# Side-chain swaps in an antibody Fv against a BolA family regulator

The target was a bacterial BolA family transcriptional regulator: MITLETIQKTIESNLPGSQVQVVDLTGTGDHIEVTVVSKDFEGKSPLERHRMIYNMFGADVGGAIHALSIKARTPDAKTP

The starting Fv, with heavy (HC) and light (LC) chains each numbered sequentially: VH: EVQLVQSGAEVKKPGASVKVSCKASGYTSTNNHFHWVRQAPGQGLEWIGYINTNLGTTTYRRKFQGRVTMTADTSTSTVYMELSSLRSEDTAVYYCARPRYLLSGNTMAYWGQGTLVTVSS VL: DVQVTQSPSSLSASVGDRVTITCRSSQSLLDIFGVNALSWYLHKPGKAPQLLIYEASNRASGVPDRFSGSGSGTDFTLTISSLQPEDFATYYCQQDRHLPFTFGQGTKVEIK

Co-folded model of the target and the binder:
Amino acid sequence: MITLETIQKTIESNLPGSQVQVVDLTGTGDHIEVTVVSKDFEGKSPLERHRMIYNMFGADVGGAIHALSIKARTPDAKTP
Amino acid sequence: EVQLVQSGAEVKKPGASVKVSCKASGYTSTNNHFHWVRQAPGQGLEWIGYINTNLGTTTYRRKFQGRVTMTADTSTSTVYMELSSLRSEDTAVYYCARPRYLLSGNTMAYWGQGTLVTVSS
Amino acid sequence: DVQVTQSPSSLSASVGDRVTITCRSSQSLLDIFGVNALSWYLHKPGKAPQLLIYEASNRASGVPDRFSGSGSGTDFTLTISSLQPEDFATYYCQQDRHLPFTFGQGTKVEIK
Repeated sequence: MITLETIQKTIESNLPGSQVQVVDLTGTGDHIEVTVVSKDFEGKSPLERHRMIYNMFGADVGGAIHALSIKARTPDAKTP
Repeated sequence: EVQLVQSGAEVKKPGASVKVSCKASGYTSTNNHFHWVRQAPGQGLEWIGYINTNLGTTTYRRKFQGRVTMTADTSTSTVYMELSSLRSEDTAVYYCARPRYLLSGNTMAYWGQGTLVTVSS
Repeated sequence: DVQVTQSPSSLSASVGDRVTITCRSSQSLLDIFGVNALSWYLHKPGKAPQLLIYEASNRASGVPDRFSGSGSGTDFTLTISSLQPEDFATYYCQQDRHLPFTFGQGTKVEIK
């Protein structure tokens, strides 16, 4: 079973210095939303950013992580 | 630079098991899928599967399911592939490999030197 | 399983020749991100495979510009614009769009 902490640490390890929030959307542990702020997203399209995160998890997306929702931002774009 | 160094050649009898190690060193990209690929004499490359070392999860090609076990020791940056119930057709050079970049997906940019496993009676 | 079939299985060529190898997939290799999940590798006996091209057309780091890849969907081509002595090897395409990941059967490029 993949925990929220493990998901967060996976992203942090792949994107050093990132800010990561992981939310269990349904309470079932397998519908996950990640919000990631990383300098490594600079110069990347929204689609490329999603691909970077998907590639960290490979076949586990659609498996243990049944559904993965991604919000990916650069530090410069993080106003509200 | 990432380097993948594998354990040495093995000679095994049919029915035995073999465990090949692959130690990663160099660059600090830590969260990777480690692939295993083999090449039997006179044959092409054959993908066996991969392990996600961050999640501890594995994905195996069906023909190896039940005979292959991939594990990782993150403290030593080492991944292992164990193949059991060996047959003569398992004689091959076994490679570990991994991608370079997140955007490269499952493209195998770095390769170990290969480990020859010989299965003979 | 998605089959990737290379053509030709072998060829003989001289230094300086232009070499073209094709790879045809039984299913589209275009992923949900608009990327063709097709790579090309060079493999010599006694050595590990070497990545040449990834995502159909991107040259891997350190690979000479005489190597180029093209194609989309199901049909892909590796081109060596001017064959060098170190290029005599077996070349493999590989798809990573569909599990299990599969390699082509290989194309052996031999000296004429």

All structures and binding effects described here were computed, and none was measured.

## HC CDR2 and the target's Met56 to Asp60 stretch

The first design carried HC N52D, at an asparagine that hydrogen-bonded to the backbone of target Met56. As a result of this swap, predicted affinity fell sharply, and the starting Fv remained the running best. No reliable bound structure emerged. Aspartate resembles asparagine in shape, but its side chain cannot ordinarily donate a hydrogen bond, and its charge may have repelled nearby target Asp60.

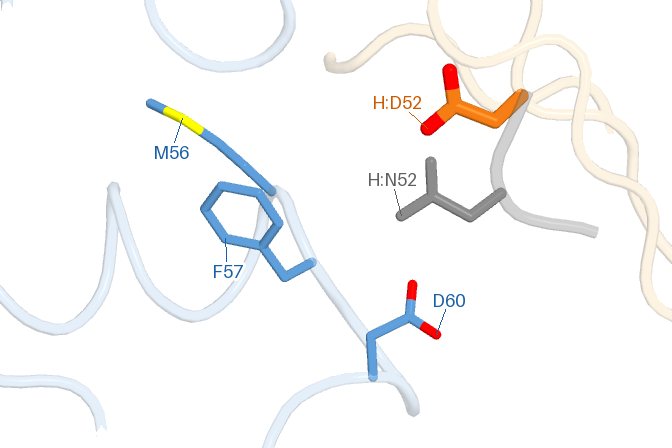
HC N52D beside target Met56, Phe57 and Asp60, with the old side chain gray, the new one orange and target residues blue. In every panel, a dashed line is a polar contact in that particular model; a bond that most other predictions lack is treated as absent in the text.

Next came HC T57W, where the threonine lay against target Asp60 and hydrogen-bonded to it. Introducing tryptophan greatly decreased the modelled affinity. The binder's placement became uncertain, perhaps because a bulky ring could not fit where a small hydroxyl group had met the acid.

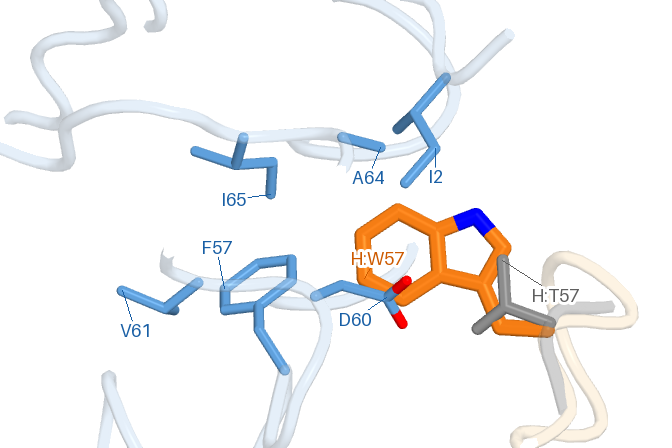
HC T57W overlaid on the earlier pose, near target Ile2, Phe57, Asp60 and Ile65.

HC L55Y replaced a leucine nestled against target Ile2, Phe57 and Asp60. Predicted binding by this variant trailed far behind that of the running best. Its contacts could not be established, but a longer, rigid side chain with a polar tip plausibly suited this mostly hydrophobic spot less well.

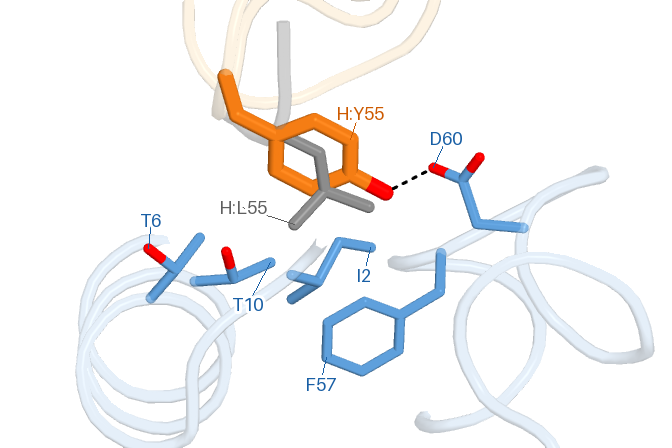
HC L55Y with target Ile2, Thr6, Thr10, Phe57 and Asp60.

## Contacts along the target's helices

Consider HC L103H + LC F33L + LC L99V. HC Leu103 touched target Lys44, Glu48, Arg51 and Met52, and its backbone hydrogen-bonded to that arginine. LC Phe33 rested on target Leu47, His50, Arg51 and Tyr54, while LC Leu99 only grazed target Ala59. Relative to the running best, this design's predicted affinity was lowered, and it gave no dependable structure. Poorer packing around target Arg51 was a possible cause, although no single swap could be blamed.

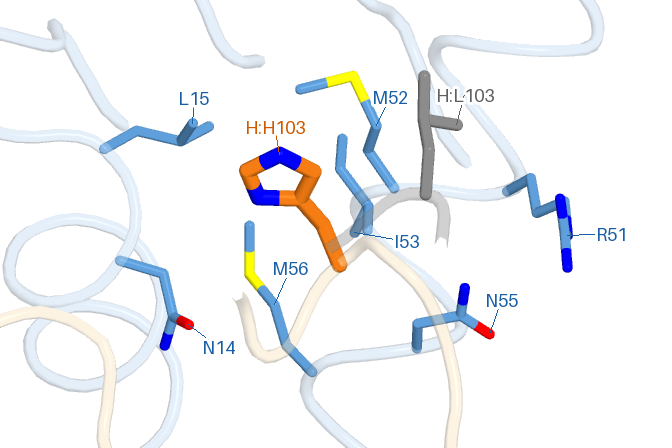
HC L103H overlaid on the earlier pose, near target Asn14, Arg51, Met52 and Asn55.

Another combined change was made to the binder: HC N31S + HC N54H + HC L55Y. HC Asn31 touched target Ser13 and Asn14 and hydrogen-bonded to the serine's backbone. HC Asn54 touched target Thr10 and hydrogen-bonded to target Asn14, and HC Leu55 sat against target Ile2, Phe57 and Asp60. The outcome was a steep decline in computed binding, with the docking unresolved. HC L55Y had been very costly alone and could have explained the loss, so little was learned about its companions.

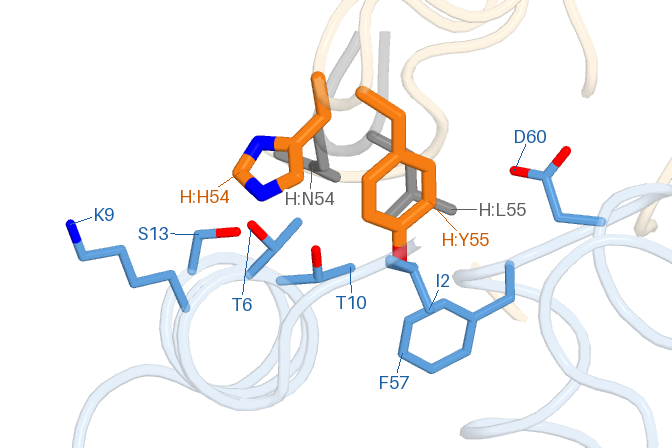
HC N54H + HC L55Y near target Ile2, Thr10, Ser13, Phe57 and Asp60.

## HC position 52 and the target backbone

HC N52V returned to the asparagine that bonded to the backbone of target Met56. If tested, the prediction said, it should come out far behind the running best. No trustworthy complex was obtained. Valine is compact and uncharged but has no polar group, which suggested that small size was not enough here.

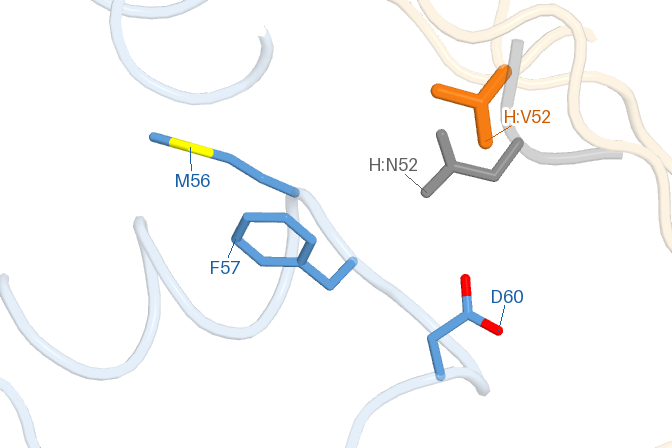
HC N52V with target Met56, Phe57 and Asp60.

HC N52R put arginine at the same backbone contact. As a result, expected affinity dropped heavily, again without a settled structure. Arginine can donate hydrogen bonds, but it is long and charged. Taken together, aspartate, valine and arginine implied that this site preferred a side chain that was at once short, neutral and polar.

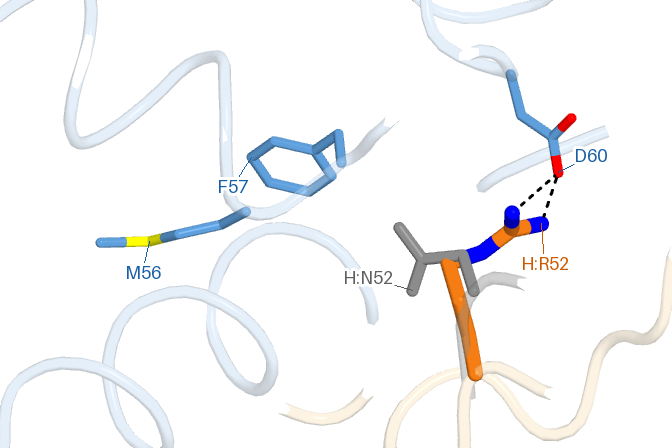
HC N52R with target Met56, Phe57 and Asp60.

## The surfaces around target Tyr54 and Asp60

LC F33M exchanged the ring lying on target Leu47, His50, Arg51 and Tyr54 for methionine. Introducing it substantially decreased predicted affinity and left the new contacts uncertain. Methionine is hydrophobic too, so the loss pointed toward shape: a flat, rigid ring probably covered this surface better than a flexible chain.

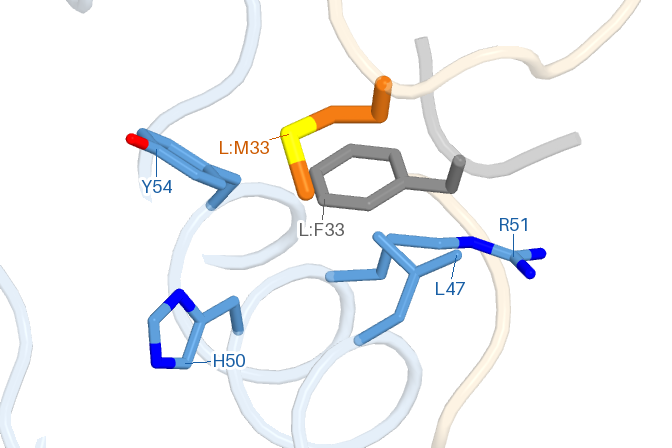
LC F33M with target Leu47, His50, Arg51 and Tyr54.

HC T57Y revisited the threonine that touched and hydrogen-bonded to target Asp60. Modelled binding by this variant fell far short of the running best, with no convincing bound arrangement. Tyrosine keeps a hydroxyl but holds it much farther from the backbone. Like tryptophan, it was probably too large.

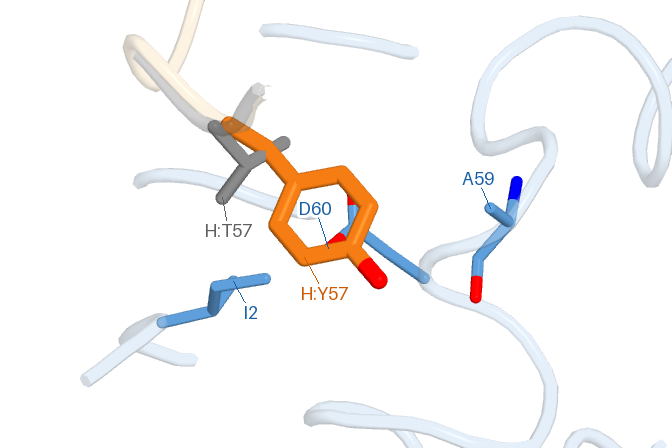
HC T57Y overlaid on the earlier pose, beside target Ile2, Ala59 and Asp60.

## The HC loops around target Asn14

Consider HC L102V, at a CDR3 leucine that contacted target Asn14, Met52 and Met56 and hydrogen-bonded through its backbone to target Asn55. Predicted affinity was raised, and this design became the running best.

The valine itself only brushed target Asn14 and Asn55. Elsewhere, HC His33 gained a hydrogen bond to the backbone of target Met56, HC Thr59 met target Ala59, and HC Leu103 reached target Asn14 as HC Asn31 ceased to rest on it. The shorter side chain may have let the surrounding loops settle more favorably.

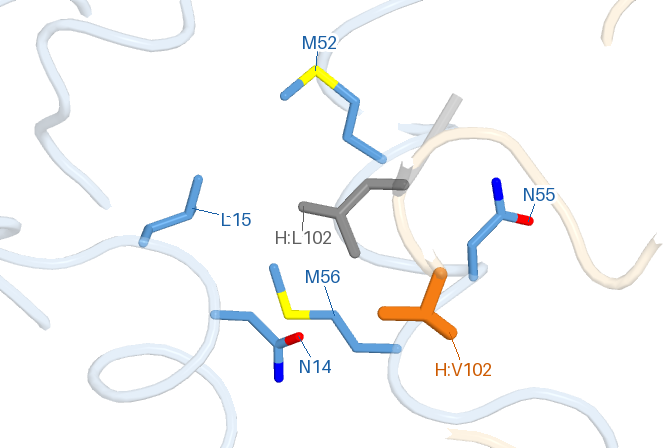
HC L102V with target Asn14, Leu15, Met52, Asn55 and Met56.

With that valine carried forward, a further change was made: HC N54L, at the asparagine touching target Thr10 and hydrogen-bonded to target Asn14. The outcome was a large decline in predicted binding, and the swap was dropped. No reliable structure showed why, although leucine's side chain could not have kept that hydrogen bond.

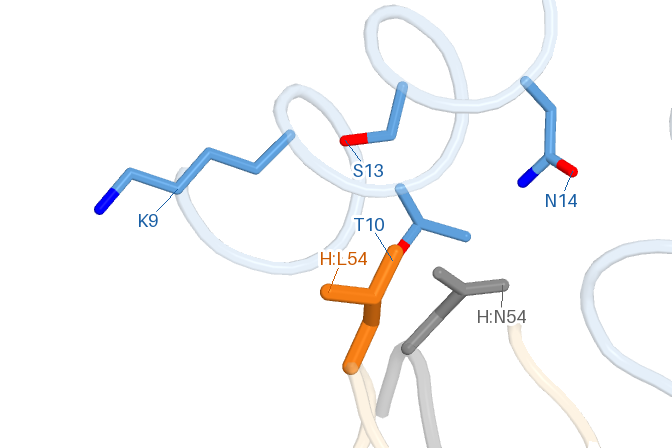
HC N54L with target Lys9, Thr10, Ser13 and Asn14.

The next design added HC N54L + HC T58I + HC T107L to the same running best. HC Asn54 contacted target Thr10 and Asn14, whereas neither HC threonine touched the target consistently. If tested, this combination would be expected to come out ahead, and it became the running best with all three swaps retained.

HC Leu54 now lay against target Lys9 and Thr10, while HC Ile58 and HC Leu107 made no lasting target contact. HC His33 settled against target Phe57 and hydrogen-bonded to its backbone and to target Asp60. HC His33 and HC Asn52 lost their bonds to the backbone of target Met56, as did HC Tyr50 with that of target Ala59. Because HC N54L alone had fared so badly, one or both companion swaps probably acted indirectly, perhaps by reshaping the loops. Their contributions could not be separated.

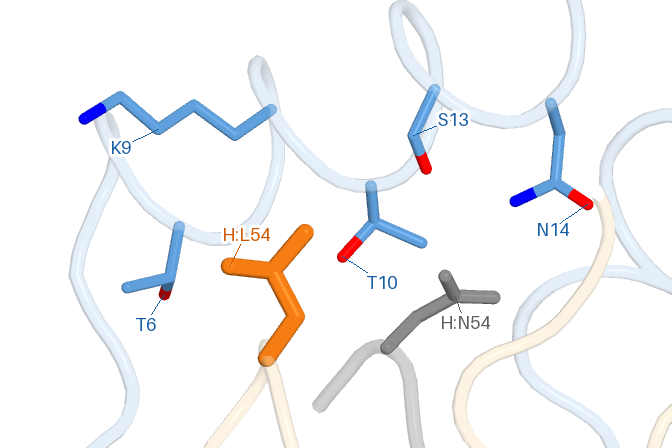
HC N54L in the combined design, with target Thr6, Lys9, Thr10, Ser13 and Asn14.

## HC CDR3 and LC CDR1

HC N106P replaced an asparagine that touched target Gly58 and hydrogen-bonded to the backbone of target Ala59. As a result, computed affinity decreased greatly, and the complex could not be placed with confidence. Proline donates no hydrogen bonds and restricts the backbone, so it may have broken the contact or distorted the loop.

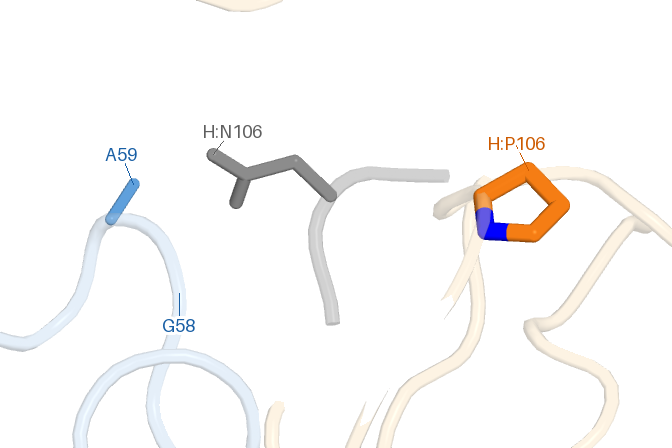
HC N106P overlaid on the earlier pose, beside target Gly58 and Ala59.

LC F33G removed the side chain covering target Leu47, His50, Arg51 and Tyr54. Introducing glycine cut predicted affinity severely. Its backbone hydrogen-bonded to target Arg51, but the ring's packing was gone, as was the salt bridge from LC Glu55 to that arginine. As with methionine, the missing flat surface was the likely cause, and the ring may also have helped position the arginine.

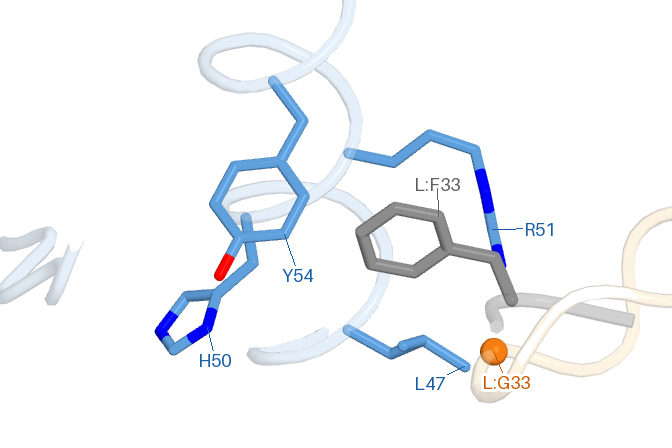
LC F33G with target Leu47, His50, Arg51 and Tyr54.

HC V102P altered the valine whose backbone, in the running best, hydrogen-bonded to target Asn55. Predicted binding by this variant surpassed that of the running best, and the swap was kept. Proline preserved the backbone bond, while neighboring HC Tyr101 gained packing against target Met56 and lost a hydrogen bond to the backbone of target Asn14. Proline can still accept a bond through its carbonyl, and its rigidity may have steadied a useful loop shape.

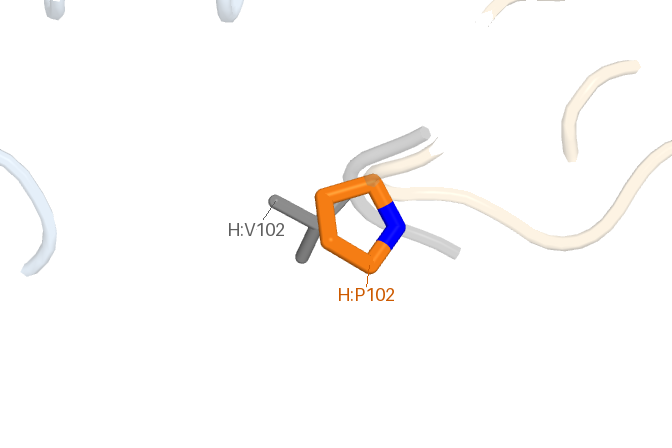
HC V102P, with no target residue close enough to be drawn.

## The whole interface

The best design overall carried HC N54L + HC T58I + HC L102P + HC T107L and was predicted to bind far better than the start, with a confidently modelled interface.

Its sequence: VH: EVQLVQSGAEVKKPGASVKVSCKASGYTSTNNHFHWVRQAPGQGLEWIGYINTLLGTITYRRKFQGRVTMTADTSTSTVYMELSSLRSEDTAVYYCARPRYPLSGNLMAYWGQGTLVTVSS VL: DVQVTQSPSSLSASVGDRVTITCRSSQSLLDIFGVNALSWYLHKPGKAPQLLIYEASNRASGVPDRFSGSGSGTDFTLTISSLQPEDFATYYCQQDRHLPFTFGQGTKVEIK

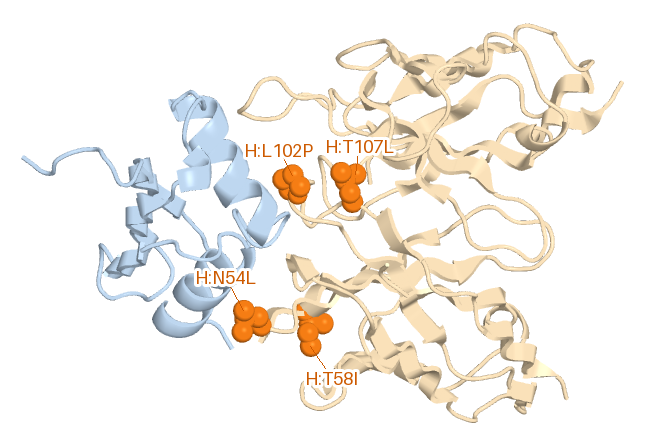
The final complex, with the target pale blue, the binder pale orange and side chains that differ from the start as orange spheres.

Around target Asp60, the predictions favored hydrogen-bonding side chains, supplied in the final model by HC His33, Tyr50, Asn52 and Thr57. Short, neutral, polar residues were preferred at HC positions 52 and 57, with leucine at HC position 55 against target Ile2 and Phe57. At the target's Leu47 to Tyr54 surface, they favored an aromatic ring at LC position 33, alongside the salt bridge from LC Glu55 to target Arg51.

In HC CDR3, the predictions favored a compact residue at position 102, proline most of those tried, but asparagine over proline at position 106. Leucine at HC position 54 was favored only in the design that also held HC Ile58 and Leu107. They argued against charged or purely hydrophobic residues at HC position 52, large aromatics at HC positions 55 and 57, and giving up the ring of LC Phe33.